# Reading the interface of a minibinder for Mediator subunit 22

The starting design is a 66-residue minibinder against Mediator of RNA polymerase II transcription subunit 22 from Nippostrongylus brasiliensis. Every structure and effect described here is computed rather than measured.

Target sequence: MSAQLITQKRLLSRYGNKLEKVISSFKEECLEGLQVSEGSSRTERLDSIRRLEESIGAIEAVTAKLENTLGEYTVFVDSDGKVPASEWEQYVETAESSLAKALDYLVLLKARLRSFKAAESL

Starting binder: SSLRQSVRMKRLRRELLKIIATGGAGSPEELERLIREAREILAEAARTPNYDQDYARQLARALAQV

In silico complex, binder last:
């Protein structure tokens, strides 16, 4: 097994796991715990905006790394021609599942961020 | 190949869906690049019977919403 193949498989697993962990860490804090309230102070609203922006940035950063690694992996698999389909299917499906979940949460987080920003402008 | 093109189509769809959900790309140049790349791979899919036609349709639907 080539050193490049071993490295890319390790990075796919690492970034996939990191993405799942980052999503889990922010799901309860940002999707369940932050809501726009007419009674909240400006300081509380600005803090919520900062937390949402941090969460979105973290998910996007790991998503970008996983996307890039997945793209490189598929180029290597195609050029090598010797990686069994049973192997690359597993790695591709796992990475794609994490990326789809990240997209779903990013959409929800960005909608929540827009709600906080709209309230701040009023 | 089929694997590379499948992963490219899914990535492009995710990028377009993100733009749709957030009200726009960060730059017009990036949006133009995504649209161009999506059109190119859809043209390839139309010429290649081995492409996943259900996923090509999903990408085309996302492109139409941009």
């Amino acid at each position: 097994m080539s050193a490049q193949l071993i490295t890319q498989k390790r990075l796919l697993s690492r970034y996939g796991n990191k993405l799942e962990k980052v999503i889990s860490s922010f799901k309860e804090e940002c999707l369940e715990g932050l809501q726009v309230s007419e009674g909240s102070s400006r300081t509380e609203r600005l803090d919520s905006i900062r937390r949402l922006e941090e969460s979105i940035g973290a998910i996007e950063a790991v998503t970008a790394k996983l996307e890039n690694t997945l793209g490189e992996y598929t180029v290597f698999v195609d050029s090598d021609g010797k990686v069994p389909a049973s192997e690359w299917e597993q790695y591709v499906e796992t990475a794609e599942s994490s990326l789809a979940k990240a997209l779903d949460y990013l959409v929800l987080l960005k909608a929540r961020l827009r709600s906080f920003k709209a309230a701040e402008s009023l | 190949s089929s694997l590379r093109q499948s992963v490219r189509m899914k990535r492009l769809r995710r990028e377009l869906l993100k733009i749709i959900a957030t009200g726009g790309a960060g730059s017009p140049e990036e949006l133009e690049r995504l649209i161009r790349e999506a059109r190119e791979i859809l043209a390839e899919a139309a010429r290649t019977p081995n492409y996943d036609q259900d996923y090509a349709r999903q990408l085309a639907r996302a492109l139409a919403q941009v």

The binder lays its first helix along a helical face of the target. At one end, binder S1 and R4 hydrogen-bond to target D78, while L3 and V7 rest on a mostly nonpolar patch. In the middle, binder K10, R11 and R14 meet target E67 and E96. Farther along, binder L17, A21 and T22 reach target L103, V107 and K110, respectively.

Each variant carries substitutions in the binder and is compared with its parent, the best design so far.

## 1. Position 14

How does R to Y at position 14 alter the interaction with the target?

Prediction: It is greatly diminished, and the parent stays. Binder R14 forms salt bridges with target E67 and E96 while lying against L99 and L103. With tyrosine, no reliable binding pose emerges, probably because a neutral ring cannot pair with the two acids.

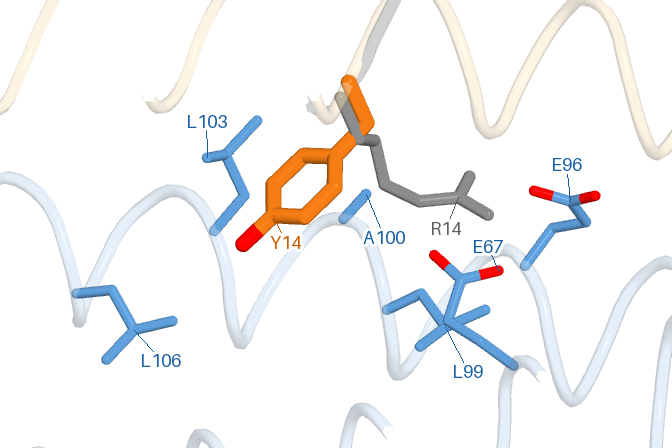
R to Y at position 14, overlaid on the parent's pose near target E67, E96, L99 and L103, with the old side chain gray, the new one orange and target residues blue. Here and below, any dashes link polar atoms that lie close in one sampled model; the discussion ignores those that don't recur across predictions.

## 2. Position 17

Is Y in place of L at position 17 predicted to strengthen or weaken binding?

Prediction: Neither, so the parent stays. Both side chains touch target L103, and the larger ring finds no additional partner.

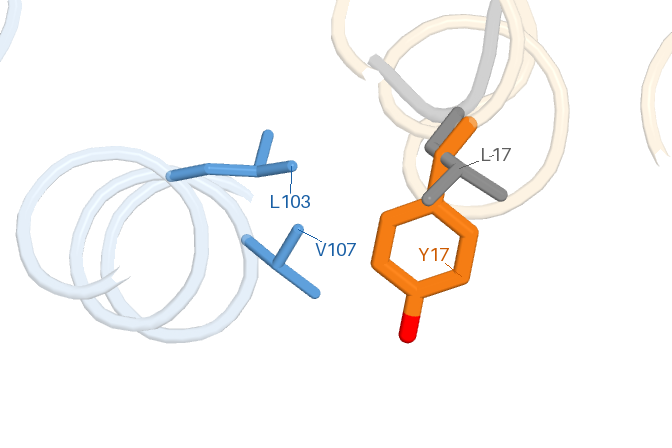
L to Y at position 17, beside target L103 and V107.

## 3. Position 1

Does S to V at position 1 make the binder stick better?

Prediction: No, modelled binding stays roughly level, and the parent is kept. Valine gives up serine's hydrogen bond and contact with target D78. The backbone of binder L3 now bonds to D78, which may compensate.

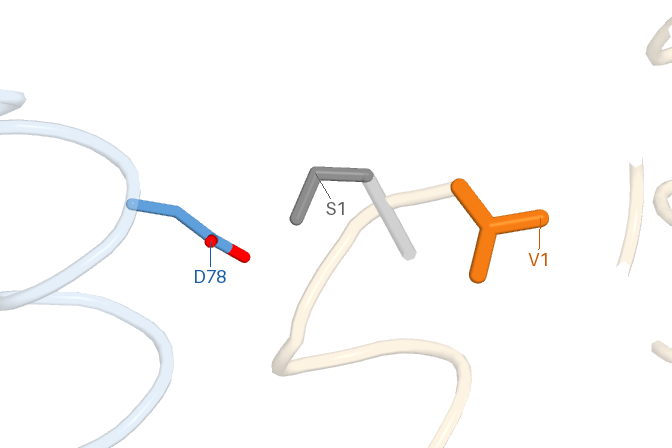
S to V at position 1, beside target D78.

## 4. Positions 10 and 17

Would a variant with K to Y at position 10 and L to I at position 17 beat the parent?

Prediction: Probably not; it would fall far short and is dropped. In the parent, K10 touches target E96 and L17 touches target L103, but the variant has no dependable pose. Losing a positive charge beside an acid could be responsible, as could branching close to the helix backbone.

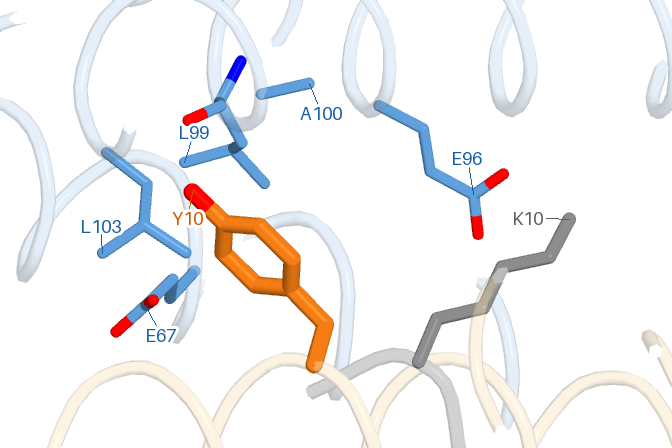
K to Y at position 10, with target E67, E96, L99 and L103.

## 5. Positions 10 and 14

How do K to A at position 10 and R to Y at position 14 alter the interaction?

Prediction: It is sharply diminished, so the parent stands. Both positive charges facing target E96 disappear, and the binder's placement becomes uncertain. Y14 alone already does this, so little can be learned about alanine.

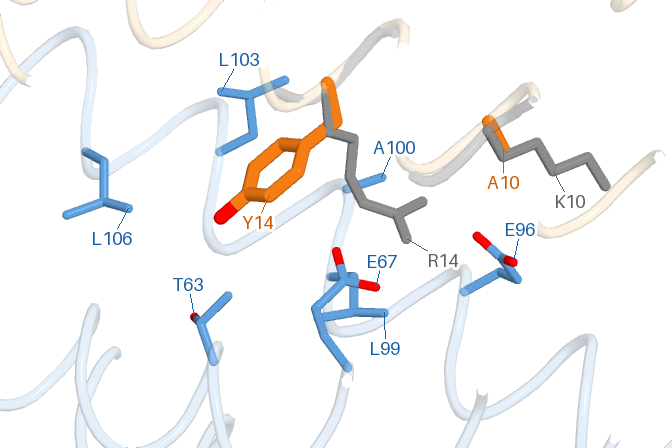
K to A at position 10 and R to Y at position 14, overlaid on the parent's pose near target E67, E96 and L103.

## 6. Positions 1 and 21

Do S to G at position 1 and A to D at position 21 strengthen or weaken binding?

Prediction: Neither, and the parent remains. G1 holds target D78 through its backbone, suggesting that serine's hydroxyl is dispensable. D21 still touches target V107 but lacks alanine's backbone bond to target R114, while binder T22 gains contact with V107.

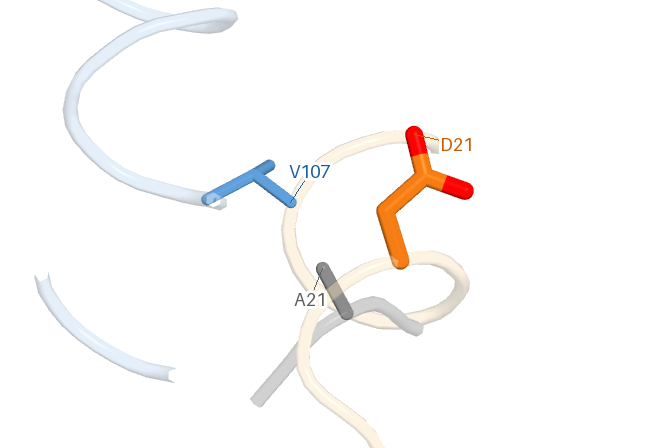
A to D at position 21, beside target V107.

## 7. Positions 10 and 14

With K to N at position 10 and R to V at position 14, does the binder stick better?

Prediction: No, computed binding is much worse, and the variant is discarded. No convincing pose appears. Both replacements are short and neutral, so they presumably cannot stand in for the long, positive side chains beside target E67 and E96.

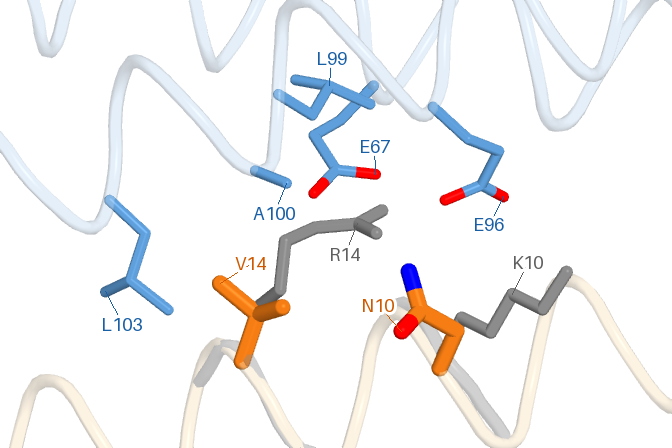
K to N at position 10 and R to V at position 14, overlaid on the parent's pose near target E67 and E96.

## 8. Positions 3 and 4

Would L to I at position 3 with R to M at position 4 outperform the parent?

Prediction: Probably not; they would be even, so the parent stays. I3 keeps target T74 and W88, loses V77 and V92, and gains D78. M4 adds target T74 to V75 and preserves the bond to D78, which comes from the backbone and so needs no arginine.

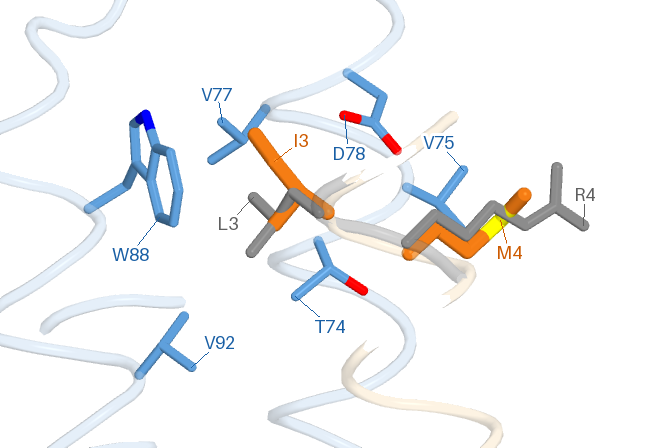
L to I at position 3 and R to M at position 4, among target T74, V75, D78 and W88.

## 9. Position 15

What does E to H at position 15 do to the interaction?

Prediction: It is enhanced, and this variant becomes the parent. Binder E15 has no lasting target contact, whereas H15 rests against target E67 and hydrogen-bonds to it. Replacing a negative charge with a hydrogen-bond donor plausibly suits this acidic spot. Elsewhere, binder K18 gains a salt bridge to target E60, R4 reaches target T74, and L17 slips off target L103.

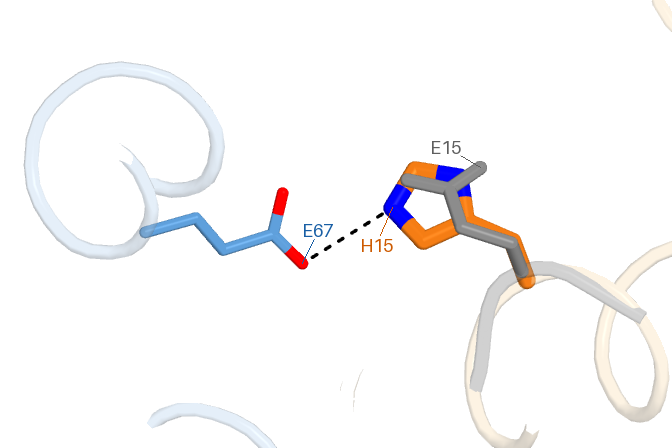
E to H at position 15, beside target E67.

## 10. Positions 2 and 3

Are S to A at position 2 and L to F at position 3 expected to strengthen or weaken binding?

Prediction: They weaken it greatly and are not kept. The variant finds no trustworthy pose. Binder S2 only grazes target D78, while L3 nestles among target T74, V77, W88 and V92. An oversized ring there is the likelier cause, though neither substitution is tested alone.

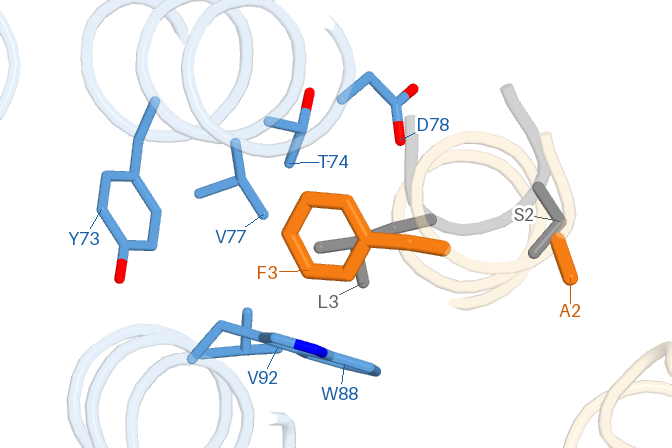
S to A at position 2 and L to F at position 3, near target T74, D78, W88 and V92.

## 11. Position 7

Does V to I at position 7 help the binder stick?

Prediction: No, modelled binding is far worse, and the parent stands. V7 sits against target L70 and T74, but the variant adopts a different pose, with I7 against target E89, V92 and E93. The original site may have no room for even one extra carbon.

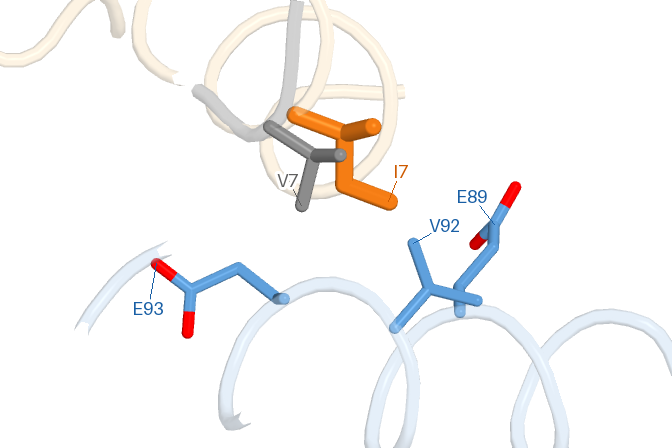
V to I at position 7, with the old binder overlaid on the new pose near target E89, V92 and E93.

## 12. Positions 11 and 14

Would R to H at position 11 with R to I at position 14 beat the parent?

Prediction: Probably not; it would trail by a wide margin and is set aside. In the parent, both arginines form salt bridges with target E67, and R14 also pairs with target E96. Without them the pose is unresolved, again suggesting that these acids need positive partners.

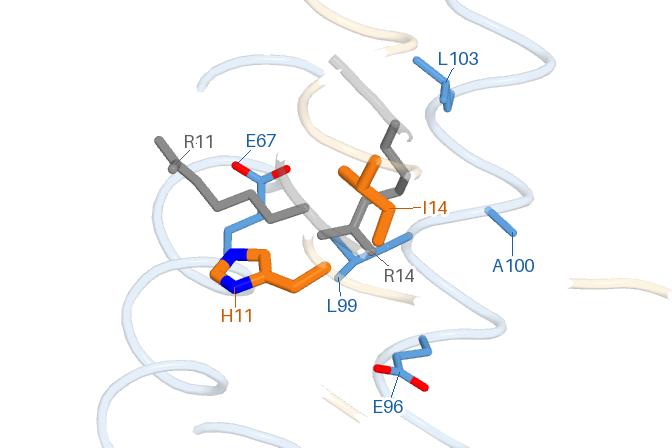
R to H at position 11 and R to I at position 14, near target E67, E96 and L103.

## 13. Positions 18 and 21

How do K to L at position 18 and A to F at position 21 alter the interaction?

Prediction: It is enhanced, making this variant the new parent. K18 pairs with target E60 and touches L103, but lies near the like charge of target K110. L18 gives up the salt bridge and covers target L103, L106 and V107. F21 keeps the contact with V107, and binder L17 regains L103. Better nonpolar coverage and less repulsion could explain the gain, which belongs to the pair.

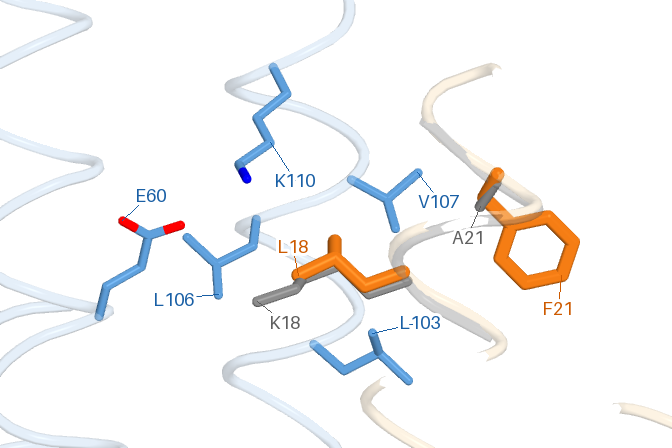
K to L at position 18 and A to F at position 21, with target E60, L103, L106, V107 and K110.

## 14. Positions 4 and 18

Do R to L at position 4 and L to Y at position 18 strengthen or weaken binding?

Prediction: They weaken it, so the parent is retained. L4 keeps target V75 and the backbone bond to D78 but loses T74. Y18 keeps target L103 and L106, hydrogen-bonds to E60 and trades V107 for K110. The new bond apparently does not repay the lost packing, though either substitution could be responsible.

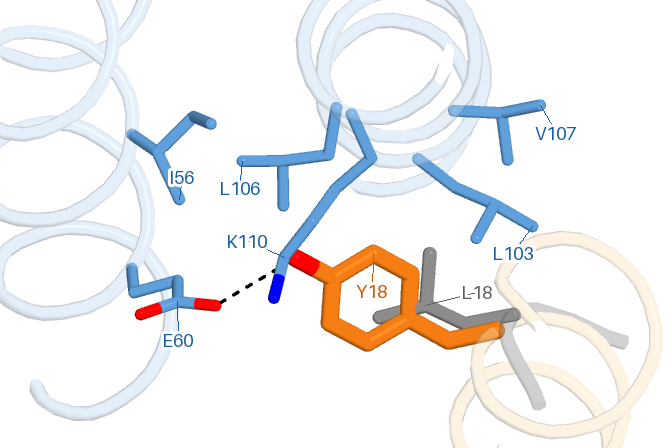
L to Y at position 18, among target E60, L103, L106, V107 and K110.

## 15. Positions 1 and 10

Do S to G at position 1 and K to R at position 10 make the binder stick better?

Prediction: Yes, computed binding improves, and both carry into a new parent. K10 merely touches target E96, whereas R10 forms salt bridges with both E93 and E96. G1 keeps the backbone bond to target D78, and binder L3 adds another. Arginine's broad charged tip is the likelier source of the gain, but it is not tested alone.

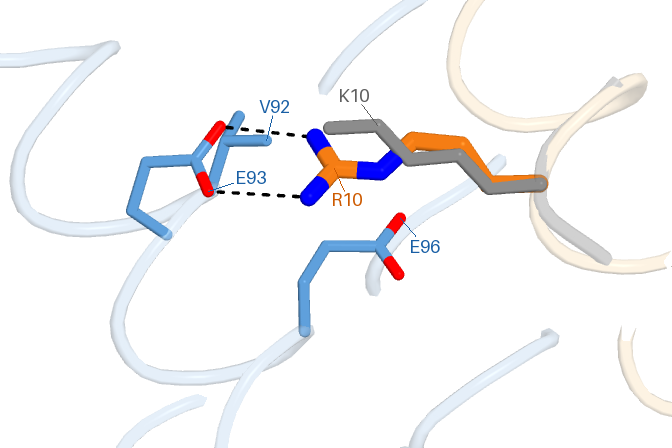
K to R at position 10, with target V92, E93 and E96.

## 16. Positions 11 and 14

Would R to E at position 11 with R to F at position 14 beat the parent?

Prediction: Probably not; it would fall far behind, and the parent stays. E11 still touches target E67, now acid against acid. F14 retains target L103 but loses L99 and both salt bridges. Binder R10 also loses its bridge to target E93, and L17 leaves L103. Nonpolar contact seems unable to replace the charge pairing.

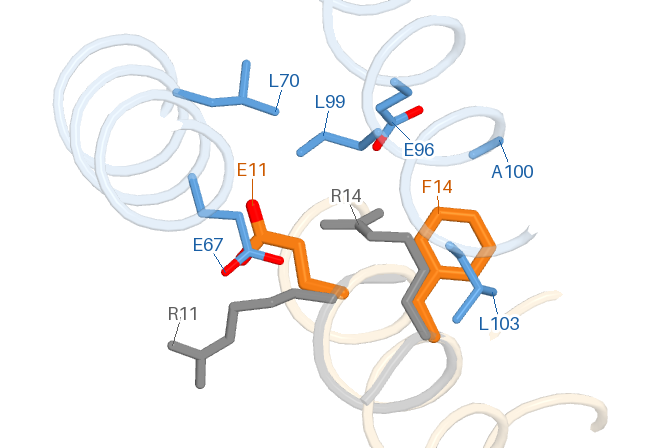
R to E at position 11 and R to F at position 14, near target E67, E96, L99 and L103.

## The final design

Variant 15 is the best overall, with a confidently modelled interface and far better predicted binding than the start. It carries S to G at position 1, K to R at position 10, E to H at position 15, K to L at position 18 and A to F at position 21.

Final binder: GSLRQSVRMRRLRRHLLLIIFTGGAGSPEELERLIREAREILAEAARTPNYDQDYARQLARALAQV

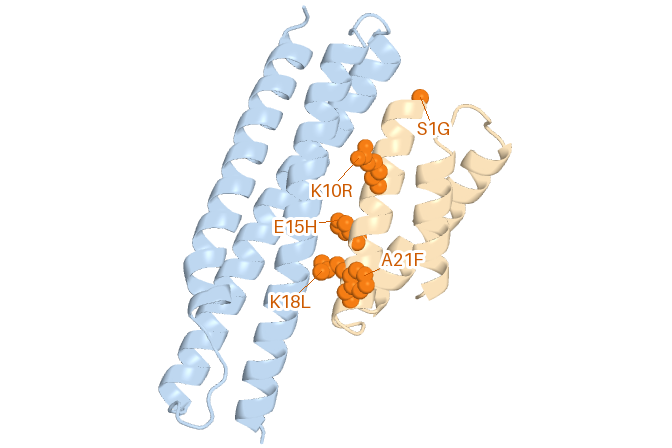
The final complex, with the target pale blue, the binder pale orange and side chains that differ from the start as orange spheres.

## What this target wants

The predictions favor positive and hydrogen-bonding side chains against the target's acidic middle: binder R14 between E67 and E96, R10 facing E93 and E96, and R11 and H15 beside E67. Every variant that replaces R14 fares far worse.

On either side, they favor well-fitted nonpolar residues. Binder L3 suits the patch around target W88, and V7 suits target L70 and T74. L18, introduced together with F21, covers target L103, L106 and V107. Target D78 is held by the binder's backbone, leaving some freedom at positions 1 and 4.

The predictions argue against removing positive charge from the middle, placing acids near target E67, and enlarging binder V7 or, less certainly, L3.